The target is a transcription regulator PadR N-terminal domain-containing protein from Alphaproteobacteria.

Target sequence: MDIAAWQTQLRKGAAELAVLSVLGRGERYGLQLLHAVNAAGELVTEGGLYPLLSRLEKSGRIAARWDVPATGNPRKFYTLTDEGRRLAAEMRAGWIAFRTTIATIVEQEDEHGA

Starting nanobody, numbered sequentially along the chain: QVQLVESGGGSVQAGGSLRLSCAASGYVSSIPAIAWFRQAPGKGDERVAVINRESGLTNYADSVKGRFTISQDNAKNTVYLQMNSLKPEDTALYYCASLGERGLDHVFQNWGQGTQVTVSS

Folding the sequences together gives this model.
Amino acid sequence: MDIAAWQTQLRKGAAELAVLSVLGRGERYGLQLLHAVNAAGELVTEGGLYPLLSRLEKSGRIAARWDVPATGNPRKFYTLTDEGRRLAAEMRAGWIAFRTTIATIVEQEDEHGA
Amino acid sequence: QVQLVESGGGSVQAGGSLRLSCAASGYVSSIPAIAWFRQAPGKGDERVAVINRESGLTNYADSVKGRFTISQDNAKNTVYLQMNSLKPEDTALYYCASLGERGLDHVFQNWGQGTQVTVSS
């Protein structure tokens, strides 16, 4: 597996948690969410984000509402549901444990095990 | 898959009223919003009214606010535009469209053929 394919799998594994975490801090419309998720580095493409949002909505982890002004672009705003909040909390805890495990191995320090 | 058909246009004197209908057929249960547009001779399209079918919220262009009312009858899958206090500048082809998704883009689609409204001074 080349480095680009490996990095793609990492981004795919993290993208859902990132989206749920941003929405945990307030509602966003799609492009606003794309910008927020990618603010610290390119995590997801626009083409990858839309299918993820669709899946999360269908599974009841996020909800959507339409804002349709008299002029200008309609926007679909996303919010985190109660189920989405519960999942995000579990995913965050799992991520922290995973990060700690990998860091201990990769950084090769016995005293880093905490 | 979704078809929209307008009716109710015609000629009326200034100050008069008309009610337009936009009948929806096909796969209509997932449509989040329907809007009325108009195109006057020599002008571009103007979105005049929109109804969010999920929330019931409505929005209007400033040019028609207070005079036009959009409403829906979900049993008939029909959206109405009640136009009161009509002015000659309201003369236009009126048509409806449904809101859809195209990725993160949100576009009006499934345009009807339109119904002519003519307001005489």

Every structure and outcome described here is a prediction, and none rests on a binding measurement.

Swapping in Pro32 to Val, in CDR1, leaves the nanobody a weaker predicted binder. Neither the starting design nor this variant settles reliably on the target, so contacts cannot explain the difference. The starting design remains the template for further substitutions.

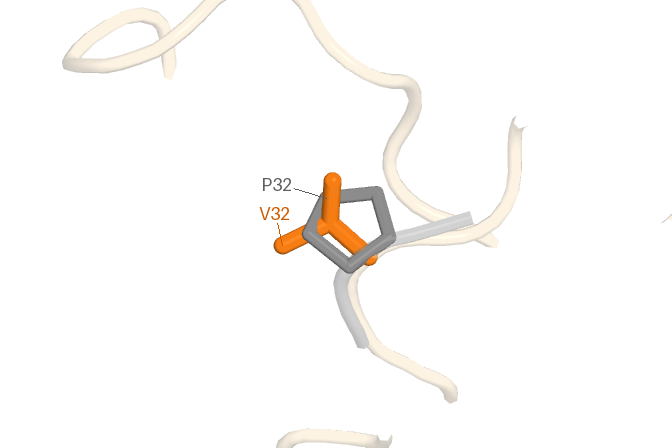
Pro32 to Val, with the old binder laid onto the new pose, the old side chain gray and the new one orange; target residues, blue in close-ups, are too distant to appear here. Each close-up shows one of several predicted models, with close polar atoms joined by dashes; the text counts only contacts that most of the models share.

The Glu101 to Asp variant, altered in CDR3, outperforms the template in predicted binding. Where there was no dependable pose, Asp101 now forms a salt bridge with target Lys76, rests against Trp66 and hydrogen bonds through its backbone to Tyr50. Being one methylene shorter, aspartate may hold the same charge at a better distance from the lysine. This variant becomes the template.

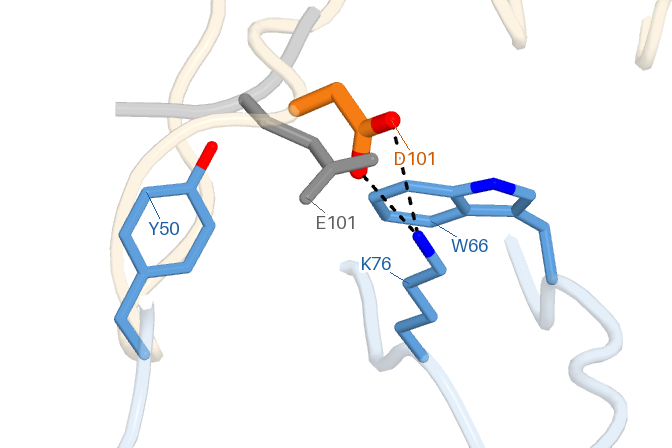
Glu101 to Asp, with target Tyr50, Trp66 and Lys76.

Once Asp105 to Ile is adopted in CDR3, the nanobody is predicted to bind more tightly. The aspartate only grazed target Leu31 and Glu46, whereas isoleucine makes a nonpolar contact with Leu31. Removing an acid from beside a leucine and another acid plausibly outweighs the loss of the backbone hydrogen bond from binder Asp101 to target Tyr50. Ile105 is carried forward.

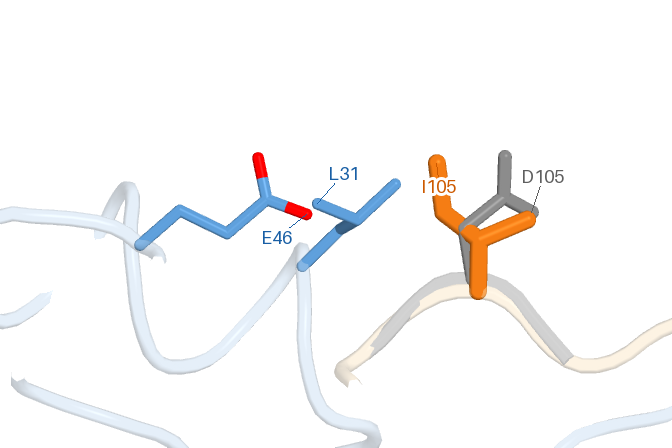
Asp105 to Ile, with target Leu31 and Glu46.

Swapping in Gly103 to Phe and Leu104 to Asn, both in CDR3, makes a much weaker predicted binder. In the template, Gly103 skims target Tyr50, while Leu104 nestles among the helical residues Gly30, Leu31, Leu34, Glu46, Leu49 and Tyr50. The variant has no reliable pose. Added bulk at 103, polarity at 104 or both could be responsible, and neither is kept.

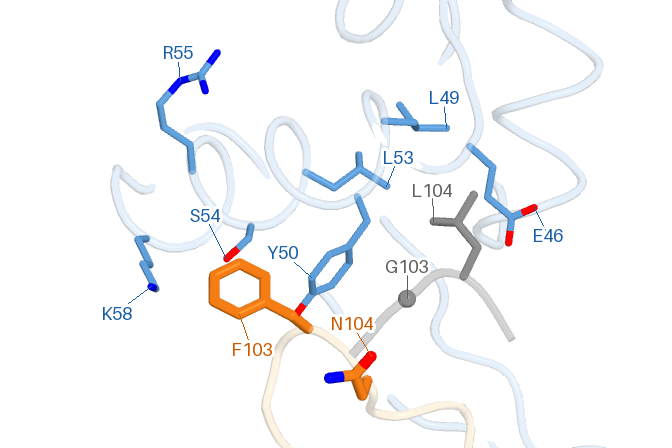
Gly103 to Phe and Leu104 to Asn, laid onto the template's pose, with target residues including Glu46, Leu49, Tyr50 and Leu53.

The variant combining Pro32 to Val with Asn52 to Leu, in CDR2, parallels the template in predicted binding. Val32 meets target Trp66 as proline did, and Leu52 trades a hydrogen bond to the Trp66 backbone for nonpolar contact with Trp66 and Val68. Binder Asp101 regains its backbone bond to target Tyr50 and binder His106 reaches target Pro74, but binder Ala33 and Arg47 stop resting against target Val68 and Ala70, respectively. Gains and losses seem to cancel, and the template stands.

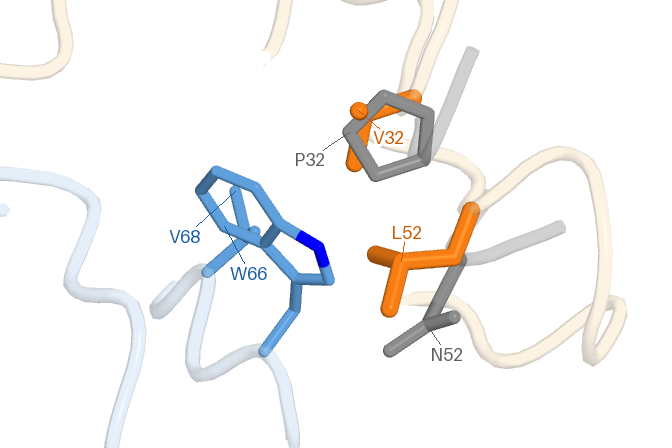
Pro32 to Val and Asn52 to Leu, with target Trp66 and Val68.

Once Arg102 to His and Gln109 to Glu are adopted in CDR3, modelled binding is tighter. Histidine has less contact with target Tyr50 than arginine had, and position 109 makes no lasting contact in either form. Binder Asp101, however, now lies against Tyr50 and hydrogen bonds to it through both backbone and side chain, although binder Asn52 loses its bond to the target Trp66 backbone. A smaller neighbor may give Asp101 room, but the credit cannot be divided between the substitutions. Both enter the template.

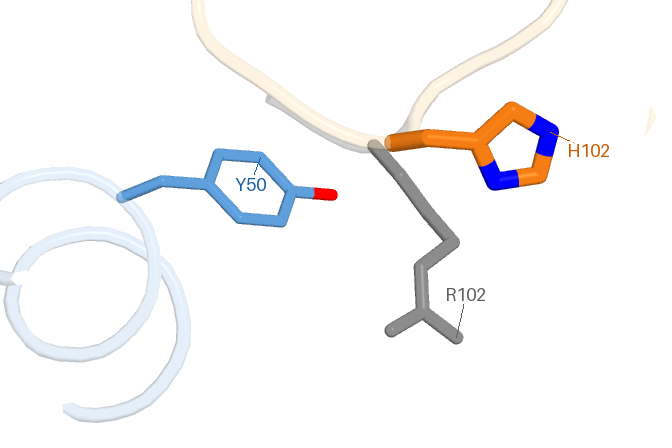
Arg102 to His, with target Tyr50.

Swapping Pro32 to Val into this template leaves a far weaker predicted binder. Valine still meets target Trp66, but binder Leu104 loses contact with target Leu31. Proline restricts the backbone, so replacing it might shift the binding loops, although the local contacts explain little of so large a drop. Pro32 stays.

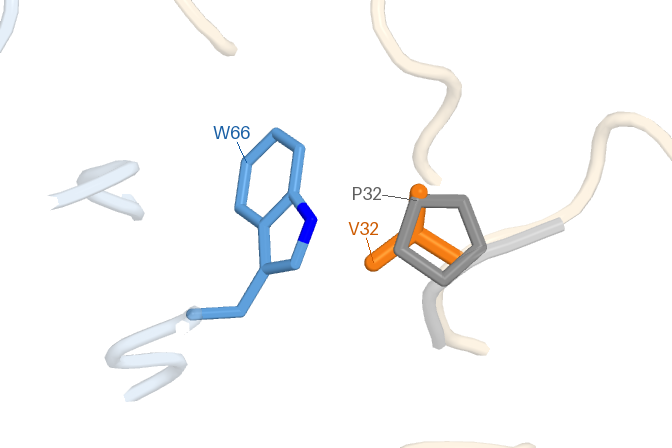
Pro32 to Val, with target Trp66.

The Ala33 to Leu variant, altered in CDR1, greatly underperforms the template in predicted binding. Alanine sat against target Val68, whereas leucine reaches Trp66 and Pro74 instead. Binder Phe108 also gains Pro74, but framework Arg47 and CDR2 Asn59 lose their close fit against the target loop at Pro69 and Ala70. The larger side chain probably disturbs how that loop sits, and Ala33 is retained.

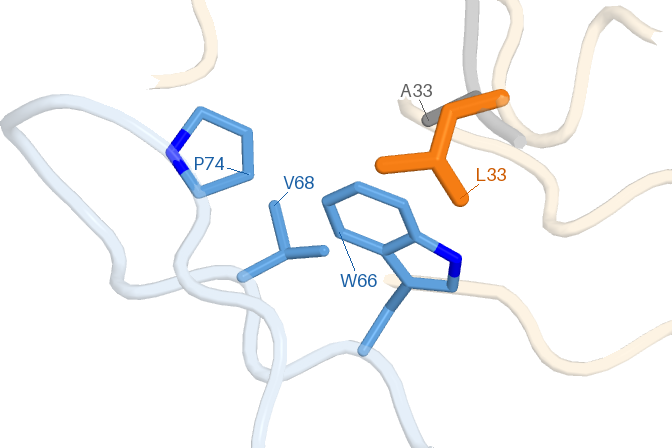
Ala33 to Leu, with target Trp66, Val68 and Pro74.

Once Pro32 to Val and Asn52 to Leu are made together in the current template, the nanobody is predicted to bind more loosely. Val32 keeps target Trp66, which Asn52 now only brushed. Leu52 lies against Trp66 and Val68, and binder Phe108 gains target Pro74. Binder Ala33, Arg47 and Asp101, however, lose their packing against target Val68, Ala70 and Tyr50, respectively. The previously neutral pair is set aside, perhaps costing more because this template has a closer fit at Tyr50 to lose.

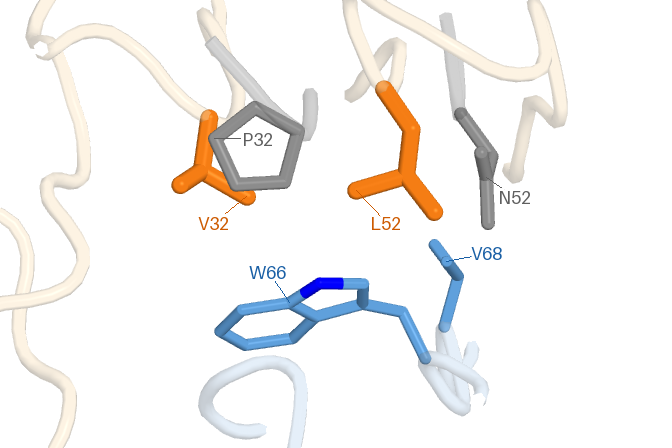
Pro32 to Val and Asn52 to Leu, with target Trp66 and Val68.

Swapping in Asn52 to Leu alone gives a much weaker predicted binder. Leucine again covers target Trp66 and Val68, and binder Leu57, Val107 and Phe108 pick up contacts, while binder Asp101 loses its backbone bond to target Tyr50. As in both paired variants, binder Ala33 loses target Val68 and binder Arg47 loses its packing against target Ala70, suggesting that leucine displaces existing contacts. Why the pair costs less than either substitution alone is unclear. Asn52 stays.

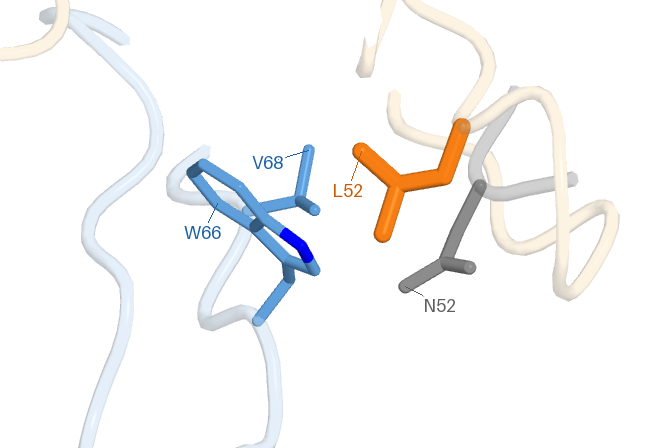
Asn52 to Leu, with target Trp66 and Val68.

The predicted binding of the Asn59 to Met variant falls far below the template's. This CDR2 asparagine hydrogen bonds to the backbone of target Val68 and fits against Pro69 and Ala70. Methionine has no amide to make that bond, which may be why no convincing pose remains. The template is unchanged.

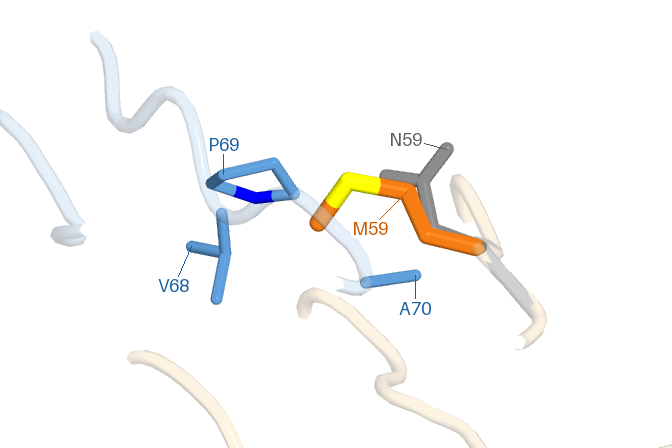
Asn59 to Met, laid onto the template's pose, with target Val68, Pro69 and Ala70.

Once Gly103 to Tyr is introduced, the nanobody is expected to bind far more loosely. Glycine only skimmed target Tyr50, yet replacing it leaves the pose uncertain, as in the earlier variant carrying phenylalanine here. An aromatic ring may not fit, or CDR3 may need a backbone shape that glycine adopts most easily. Gly103 is kept.

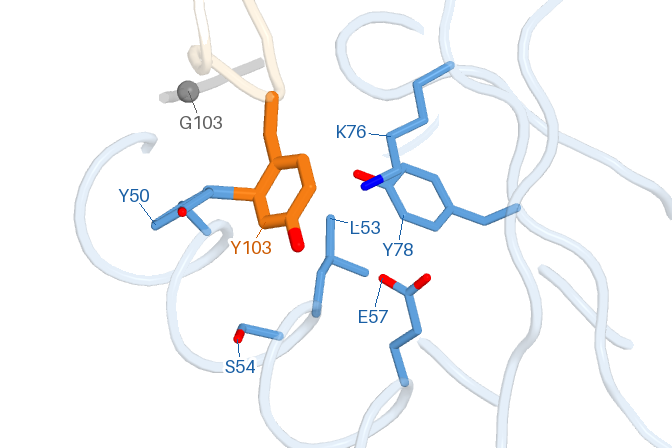
Gly103 to Tyr, with target residues including Tyr50, Leu53, Ser54 and Glu57.

Swapping in Ala33 to Leu with Val107 to Thr, in CDR3, leaves a weaker predicted binder. This time Leu33 keeps target Val68 and adds Pro74, which binder Phe108 also reaches. Thr107 brushes target Asn73, where valine had no lasting contact, and binder Arg47 shifts from target Ala70 to Thr71. The penalty is smaller than for Leu33 alone, so threonine may partly compensate, but neither substitution is kept.

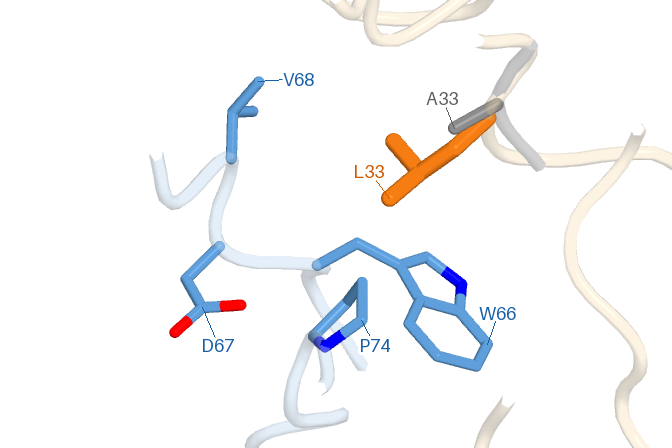
Ala33 to Leu, with target Trp66, Asp67, Val68 and Pro74.

The Leu104 to Asn variant falls far short of the template in predicted binding. Leucine's contacts with the target helices give way to an uncertain pose, this time with Gly103 intact. Asparagine is close to leucine in size, but its amide is probably costly to bury beside target Leu31, Leu34 and Leu49. Leu104 stays.

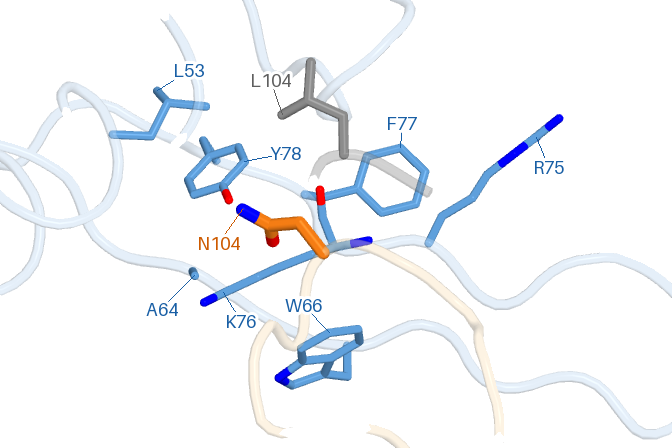
Leu104 to Asn, laid onto the template's pose, with target residues including Leu53, Trp66, Lys76 and Tyr78.

Once Arg53 to Thr in CDR2 and His102 to Arg in CDR3 are introduced, modelled binding is much looser. Position 53 has no stable target contact before or after, and position 102 only grazes target Tyr50 either way. Binder Asp101 loses its side-chain hydrogen bond and close fit to Tyr50. This agrees with histidine helping its neighbor, although an effect of Thr53 cannot be excluded. The template stands.

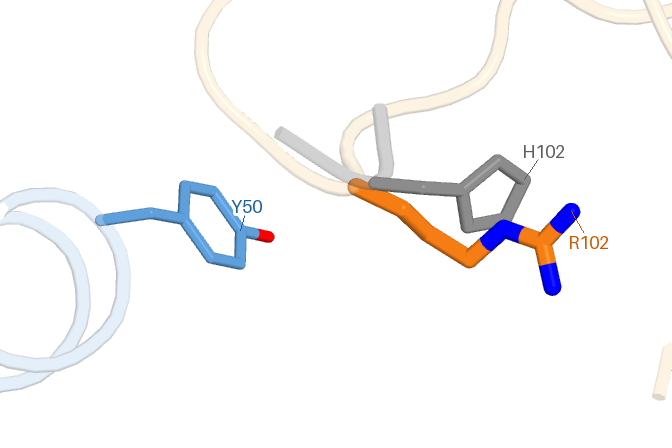
His102 to Arg, with target Tyr50.

Swapping in Leu104 to Gly makes a far weaker predicted binder. With no side chain to fill leucine's place among the target helices, the variant cannot be placed reliably. Together with the asparagine result, this suggests that the site needs nonpolar bulk. Leu104 is retained.

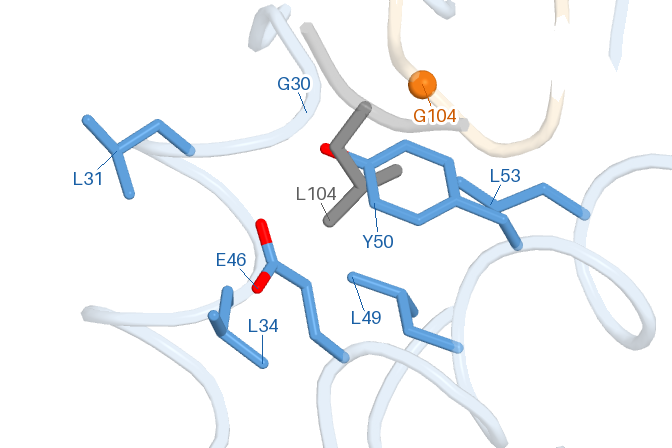
Leu104 to Gly, with target Gly30, Leu31, Leu34, Glu46, Leu49, Tyr50 and Leu53.

The variant with Asn52 to His and Asn59 to Phe, both in CDR2, greatly underperforms the template in predicted binding. Asn52 lightly touched target Trp66 and Asn59 bonded to the target Val68 backbone, but with rings at both positions no dependable pose emerges. Losing that bond would fit the methionine result, though His52 may contribute too. Neither is kept.

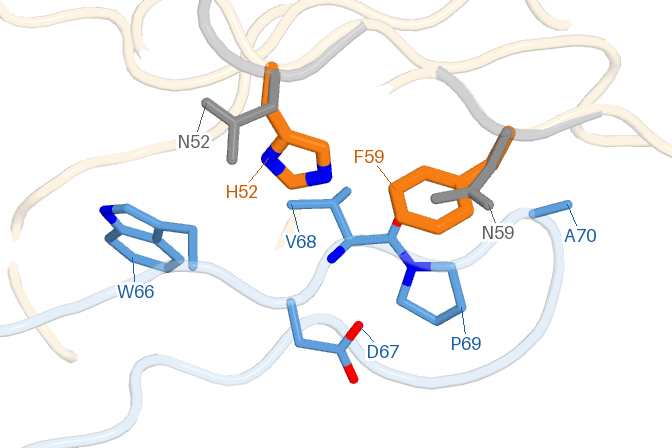
Asn52 to His and Asn59 to Phe, laid onto the template's pose, with target Trp66 through Ala70.

The best design carries Glu101 to Asp, Arg102 to His, Asp105 to Ile and Gln109 to Glu. Its predicted binding is far better than the starting nanobody's, and its modelled interface is moderately confident.

Final sequence: QVQLVESGGGSVQAGGSLRLSCAASGYVSSIPAIAWFRQAPGKGDERVAVINRESGLTNYADSVKGRFTISQDNAKNTVYLQMNSLKPEDTALYYCASLGDHGLIHVFENWGQGTQVTVSS

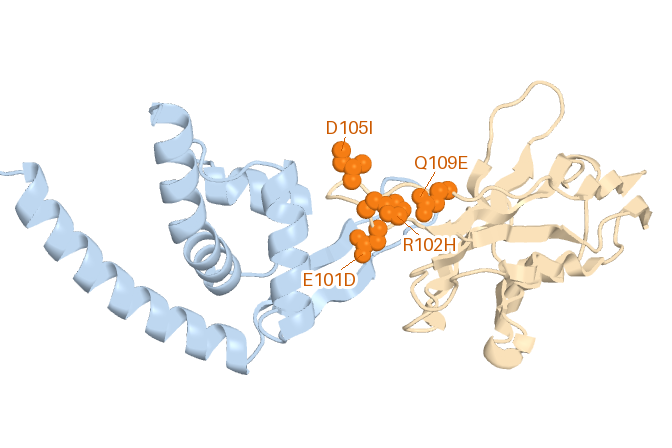
The whole final complex, with the target pale blue, the binder pale orange and the side chains that differ from the start as orange spheres.

Against the target's helices, the predictions favor a nonpolar side chain at binder position 104, where leucine sits among target Leu31, Leu34, Leu49 and Tyr50, and isoleucine over an acid at 105. They favor a short acid at 101 to pair with target Lys76 and hydrogen bond to Tyr50. His102 and Glu109 are supported as a pair.

Along the target's strand and adjoining loop, binder Pro32, Ala33, Val50, Leu99 and His106 together cover target Trp66, Val68 and Pro74. Binder Asn59 and Arg47 supply hydrogen bonds to the loop's backbone, at Val68 and at Pro69, Ala70 and Gly72, respectively, so polar donors appear to suit this region.

The predictions argue against asparagine or glycine at binder position 104, aromatic rings at 103, valine at 32, leucine at 33 or 52, and nonpolar replacements for Asn59. Extra hydrophobic contact appears to help little when it disturbs the existing fit around target Tyr50 and the Val68 loop.